# Fitting a nanobody to a lipocalin-like protein

The target is a lipocalin-like domain-containing protein from Zavarzinia, possibly just one domain of it. The binding site spans helices, strands and loops, mixing hydrophobic and charged side chains.

Target sequence: MFAALGLALLASTGPASADQRVEGRWSLDVEATVAAARESGVPPEGIAQMQQELAPMAKGFFMTFKGKRLEVVAGPDTTNCDWTWGKYDIVLPSKCLDQTGKPNDLDPEREAIAMVDGRLHLLDKPSKLSLILQRQ

Starting nanobody: QVQLVESGGGLVQAGGSLRLSCAASGITDSISTMGWYRQAPGKERELVAGILIFLGITYYADSVKGRFTISRDNAKNTVYLQMNSLKPEDTAVYYCAATLSGSPGDRYWGQGTQVTVSS

Computed backbone of the complex, before any changes:
């Protein structure tokens, strides 16, 4: 059928070379985040505390990839960055500036952003726990 | 061990402002979250505002959104709560809370600071 071949052509013409795995707006997946924490051994009281904080967090936290730009909204604050791929599907933000023009880069010894099975993971290295995001 | 010290509470008229601060000391691991809870007489302790140190993600209870602002200094061990447009229903003991990255199931609490909003 022509539609299948036409879709292959459309994939080859993606403008701006935006990586289709990340392009778009991502929001916090509270249920996936909690499930992953449970699998990592967080006890039930810790899970309850996480849920108490994750729900309001999800209302105000978004990551948006548009071409080579990344915007992070965290409540009243906005950070805008360049980004590239690193090894192992790690997202490497750079030149991050908050809404006042001040630097706001990740600390790579503590924080990582990675694509895992179609979901973005915001990894806190010391705890080995991640916030898991879903594409909207 | 881990100590959280609140300051900035007091008596203020409705419509006024207060700024609370919380300093953490005795840290054996990195802080994952810091924030504020409050407890009014006869009520359960409730979330007011918090900050996840990862990317500085802030979150607020609906009842304070737009009036309160949480922030941190660059040292990551002190948070502030700017409380504007205060109402009598904001009267409570305000507690600082923190979770450490190595102990995500454990929450540490300060001793609380009284905020009283008079009509």
């Amino acid at each position: 059928m022509f539609a299948a071949l036409g879709l292959a052509l459309l994939a080859s013409t993606g403008p701006a070379s935006a990586d289709q795995r990340v392009e778009g707006r991502w929001s916090l997946d509270v249920e996936a985040t909690v499930a992953a924490a449970r699998e990592s051994g967080v006890p039930p009281e810790g899970i309850a505390q996480m849920q108490q904080e994750l729900a309001p967090m999800a209302k105000g936290f978004f990551m948006t990839f548009k071409g080579k730009r990344l915007e992070v909204v965290a409540g009243p604050d906005t950070t805008n960055c360049d980004w590239t791929w690193g090894k192992y599907d790690i997202v490497l933000p750079s030149k991050c500036l908050d809404q006042t023009g001040k630097p706001n880069d990740l600390d790579p010894e503590r924080e990582a952003i990675a694509m895992v099975d179609g979901r973005l993971h915001l990894l806190d290295k010391p705890s080995k726990l991640s916030l898991i995001l879903q594409r909207q | 061990q881990v100590q959280l010290v609140e300051s900035g509470g007091g008596l203020v008229q409705a419509g006024g402002s207060l700024r609370l601060s919380c300093a953490a000391s005795g840290i054996t691991d990195s802080i994952s979250t810091m924030g504020w809870y409050r407890q009014a007489p006869g009520k359960e302790r409730e979330l007011v505002a918090g900050i996840l140190i990862f990317l500085g993600i802030t979150y607020y209870a609906d009842s304070v959104k737009g009036r309160f602002t949480i922030s941190r200094d660059n040292a990551k061990n002190t948070v502030y709560l700017q409380m504007n447009s205060l109402k009598p229903e904001d009267t409570a003991v305000y507690y600082c809370a923190a979770t450490l990255s190595g102990s995500p199931g454990d929450r540490y609490w300060g001793q609380g600071t009284q905020v009283t909003v008079s009509s």

Residues are numbered sequentially along each chain, and all mutations are in the binder. The structures here are models, so read every effect on binding as a prediction, not a measurement.

## 1. G105T

Problem: What does G105T in CDR3 do to the starting design?

Solution: It is predicted to weaken binding. Gly105 only grazes the target, while threonine rests against target Pro43. Elsewhere, binder Tyr59 loses its hydrogen bond to target Glu53 and binder Ser101 leaves target Ser127, which may outweigh the gain. Glycine stays.

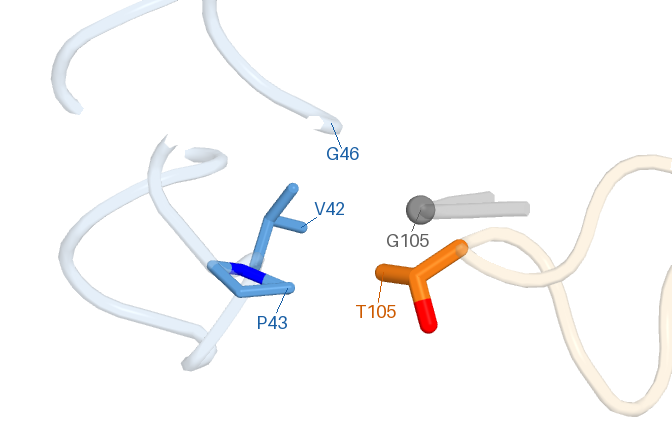
G105T near target Val42, Pro43 and Gly46, with the old side chain gray, the new one orange and target residues blue. Dashes in these pictures mark polar contacts in a single prediction; some don't hold up in repeat predictions, and the text doesn't count them.

## 2. S32Y

Problem: How does S32Y in CDR1 compare with the start?

Solution: Predicted affinity is higher. Ser32 has no consistent contact, whereas tyrosine reaches target Asp124, Ser127 and Leu129. The ring probably covers surface that serine is too short to reach. This design becomes the running best.

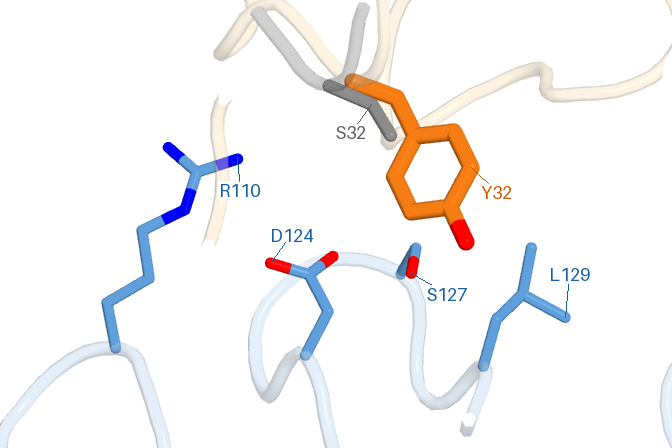
S32Y beside target Asp124, Ser127 and Leu129.

## 3. S101K

Problem: What follows from placing a positive charge in CDR3 with S101K?

Solution: The design is predicted to bind much more weakly. Ser101 nestles against target Pro126 and Ser127. Lysine keeps only the proline contact and brings its charge near target Arg110, a likely repulsion. Binder Tyr32 also loses target Ser127 and Leu129. Serine is retained.

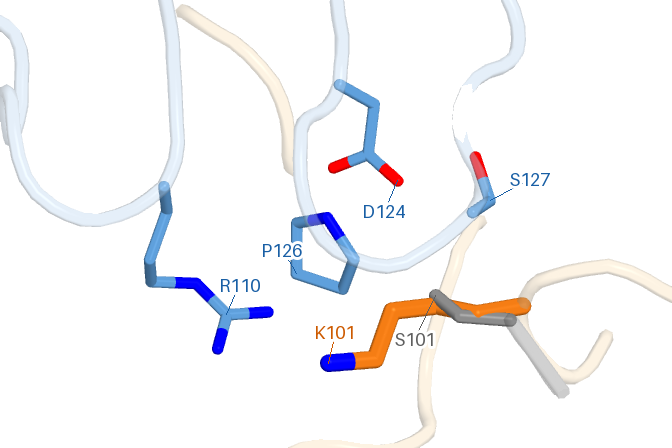
S101K among target Arg110, Pro126 and Ser127.

## 4. F54R and G105L

Problem: How do F54R in CDR2 and G105L in CDR3 fare together?

Solution: The calculation strongly disfavors them. In the running best, Phe54 lies against target Glu111, Leu122, Leu123, Asp124 and Leu131. The mutant cannot be placed reliably, so its contacts are unknown. Putting a charge among leucines could be costly, but either mutation may be responsible, and neither is kept.

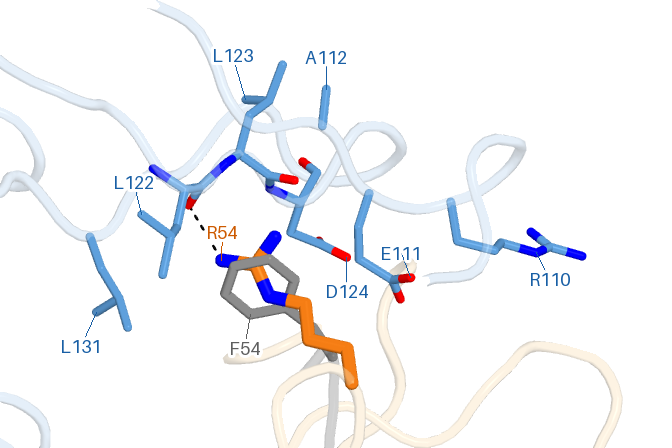
F54R with target Glu111, Leu122, Leu123, Asp124 and Leu131.

## 5. S101M

Problem: What about an uncharged chain in CDR3, through S101M?

Solution: Predicted affinity is far lower. The binder shifts, and Met101 meets target Met50 and Leu54 instead of Pro126 and Ser127. Other contacts form, but binder Tyr32 loses its hold on the target. Taken with lysine, this suggests that length is a problem here even without charge. Serine stays.

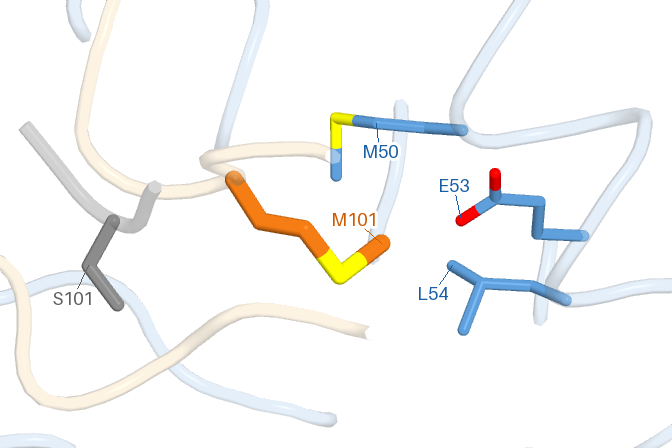
S101M near target Met50, Glu53 and Leu54, with the old binder laid onto the new pose.

## 6. Y32D

Problem: What happens when Y32D puts an acid in CDR1?

Solution: It is predicted to weaken binding greatly. The ring's contacts with target Asp124, Ser127 and Leu129 disappear, and a negative charge now sits near Asp124. Lost packing and repulsion probably both contribute, so tyrosine remains.

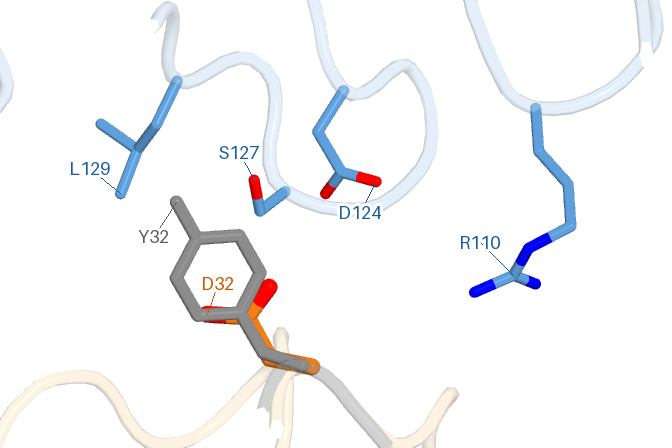
Y32D beside target Asp124, Ser127 and Leu129.

## 7. P104I

Problem: How does P104I in CDR3 affect the design?

Solution: The mutant is predicted to bind more tightly and becomes the running best. Both residues touch target Val42 and Leu129, so the contacts do not explain the gain, though isoleucine may fit this hydrophobic patch more closely. Elsewhere, binder Ser30 gains target Pro126 while binder Tyr32 releases Leu129.

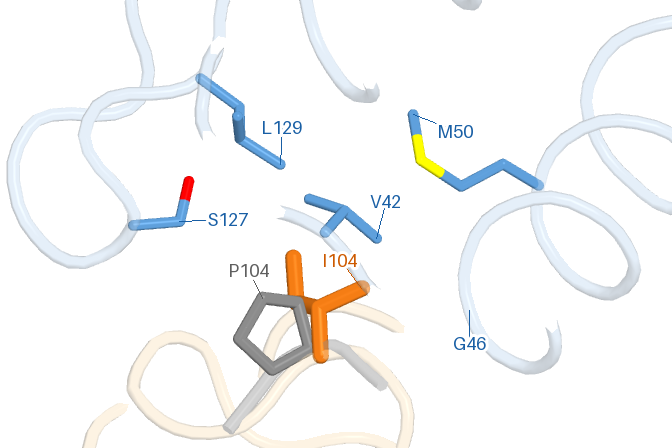
P104I with target Val42, Met50 and Leu129.

## 8. G105K

Problem: What does G105K do in CDR3?

Solution: It is disfavored by the calculation. Lysine lies against target Pro43 and Glu45, which glycine merely brushes, but forms no salt bridge. Since threonine also fares worse, the loop may need glycine's flexibility or small size. Gly105 stays.

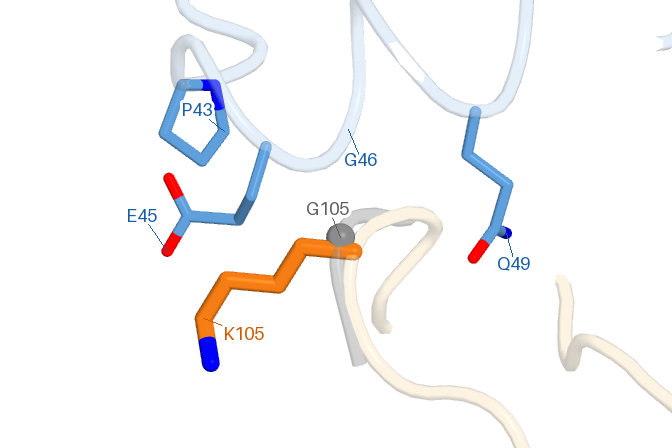
G105K near target Pro43, Glu45 and Gly46.

## 9. I53S and L55F

Problem: What is the joint effect of I53S and L55F in CDR2?

Solution: Together they are predicted to strengthen binding, and both enter the running best. Position 53 hardly meets the target in either form. Leu55 contacts target Leu122, while Phe55 also reaches Leu106, Glu111 and Ile113 and makes a backbone hydrogen bond to Glu111. The ring plausibly fills a hydrophobic pocket, but the pair cannot tell us which mutation deserves credit.

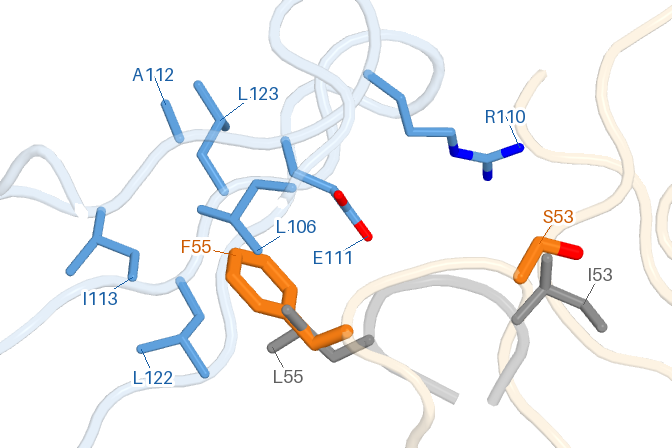
L55F and I53S with target Leu106, Arg110, Glu111, Ile113 and Leu122.

## 10. F55L and I104P

Problem: What if F55L and I104P restore the original residues?

Solution: Predicted affinity is lower. Leu55 keeps target Leu106 and the backbone bond to Glu111 but loses Ile113 and Leu122. Pro104 touches target Leu129, where isoleucine now touches Val42. The outcome agrees with the earlier gains without separating them, and both reversions are dropped.

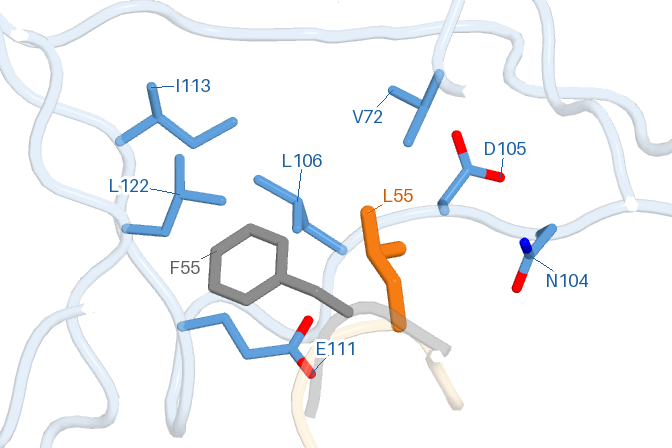
F55L with target Leu106, Glu111, Ile113 and Leu122.

## 11. I104T

Problem: How does the smaller, polar side chain of I104T compare?

Solution: This design is predicted to bind more weakly. Threonine still meets target Val42, but its hydroxyl probably suits that nonpolar neighbor less well. Hydrogen bonds also rearrange elsewhere, and binder Tyr59 loses its bond to target Glu53. Isoleucine is retained.

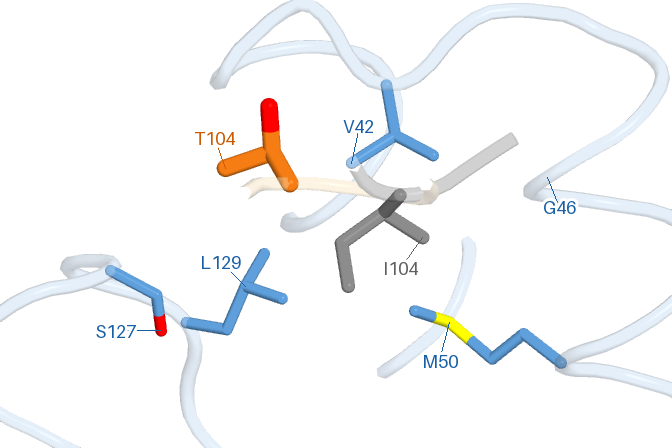
I104T with target Val42, Met50 and Leu129.

## 12. I57L and T99Y

Problem: What comes of combining I57L in CDR2 with T99Y in CDR3?

Solution: The pair is strongly disfavored by the calculation. Leu57 keeps target Met57 and Phe61 and adds Ala74. Tyr99 trades threonine's hydrogen bond to target Gln49 for contact with Leu129. Binder Leu52 also loses target Met57, and binder Tyr59 its bond to target Glu53. These losses may matter, but neither mutation can be singled out, and neither is kept.

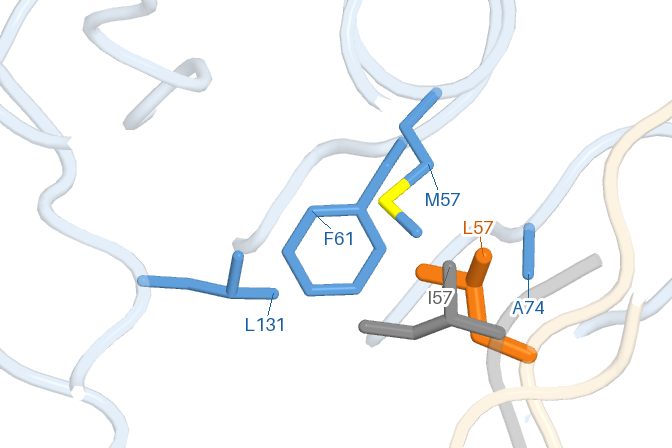
I57L with target Met57, Phe61 and Ala74.

## 13. G56D

Problem: What does an acid in CDR2, G56D, change?

Solution: Predicted affinity is about the same. Glycine skims target Ala74 and aspartate skims target Asn104, suggesting a position at the rim of the interface. The running best keeps glycine.

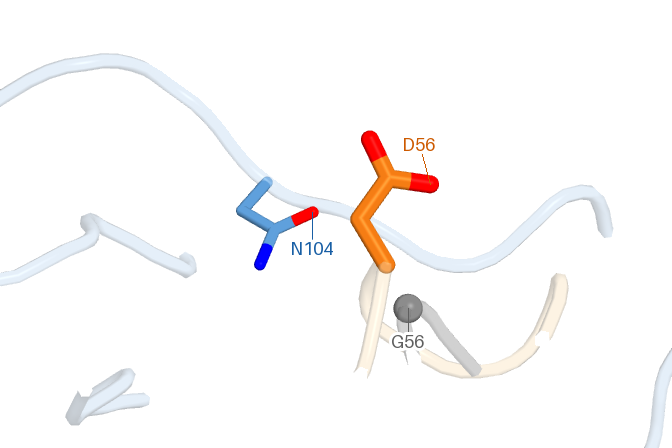
G56D near target Asn104.

## 14. F55S and R107H

Problem: How do F55S in CDR2 and R107H in CDR3 perform?

Solution: They are predicted to weaken binding sharply. Ser55 preserves the backbone bond to target Glu111 but none of the ring's packing, while His107 touches target Gln49 as arginine does. The emptied pocket is the likelier cause, though histidine is not tested alone. Both are discarded.

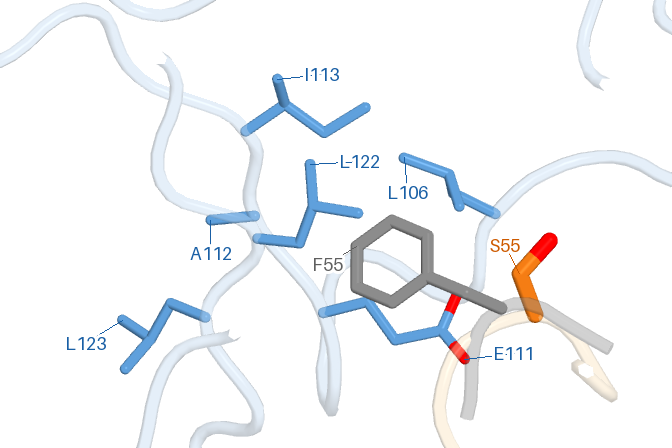
F55S with target Leu106, Glu111, Ile113 and Leu122.

## 15. F55E and S101Y

Problem: What results from pairing F55E with S101Y?

Solution: The calculation disfavors this design heavily and finds no dependable placement for it. Glutamate could be ill suited to the hydrophobic pocket beside target Glu111, and tyrosine could be too large where Ser101 hydrogen-bonds to target Arg110. Their effects cannot be separated, and neither is carried forward.

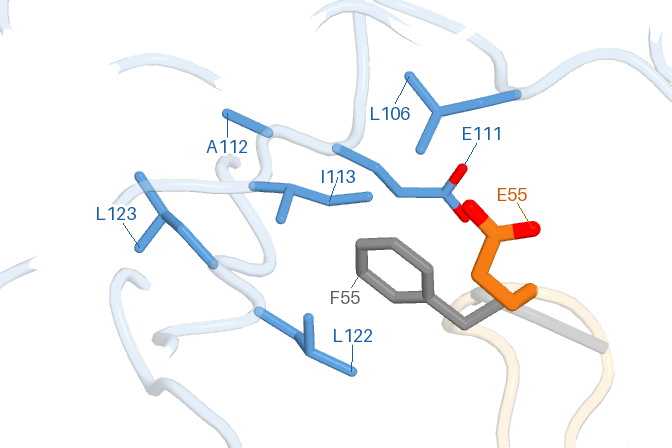
F55E with target Leu106, Glu111, Ile113 and Leu122.

## 16. F55Y

Problem: What does the added hydroxyl of F55Y do?

Solution: Predicted binding is essentially unchanged. Tyrosine keeps the ring's contacts and adds hydrogen bonds to the backbone of target Ala112 and Leu123. The cost of stripping water from the hydroxyl may cancel their benefit. Phenylalanine stays.

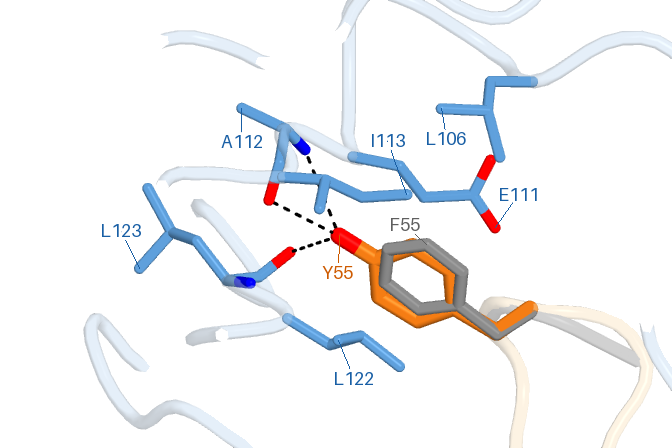
F55Y with target Leu106, Ala112, Ile113, Leu122 and Leu123.

## What this target wants

The overall best is design 9, carrying S32Y, I53S, L55F and P104I. It is predicted to bind much more tightly than the start, with a confidently modeled interface.

Final sequence: QVQLVESGGGLVQAGGSLRLSCAASGITDSIYTMGWYRQAPGKERELVAGILSFFGITYYADSVKGRFTISRDNAKNTVYLQMNSLKPEDTAVYYCAATLSGSIGDRYWGQGTQVTVSS

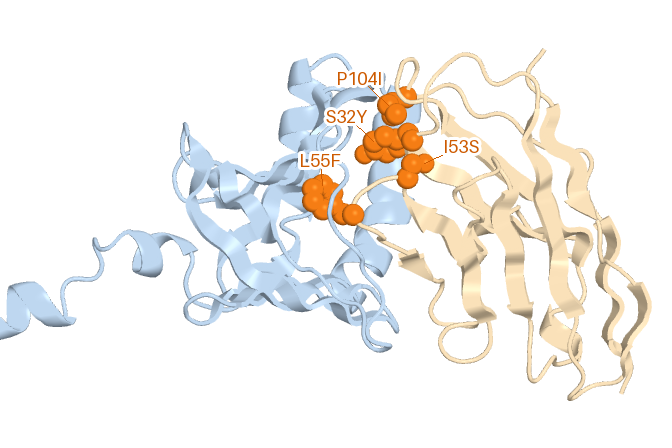
The final complex, with the target pale blue, the binder pale orange and side chains that differ from the start as orange spheres.

The predictions favor an aromatic ring at binder position 55, either phenylalanine or tyrosine, among target Leu106, Ile113 and Leu122. They also favor Tyr32 against target Asp124 and Ser127, and hydrophobic Ile104 against target Val42. Position 101 does best as a small, polar serine and position 105 as glycine, while position 56 tolerates aspartate.

Other binder residues support the modeled interface, though none is tested alone. Phe54 covers target Leu131, Leu52 and Ile57 meet target Met57, Tyr37 and Tyr59 hydrogen-bond to target Glu53, Thr99 bonds to target Gln49, and Asp62 forms a salt bridge with target Lys59.

The calculations argue against like charges near target Arg110 or Asp124, long side chains at binder position 101, and probably small or charged replacements for the CDR2 rings. Extra contacts alone do not ensure higher predicted affinity, especially when existing ones are lost.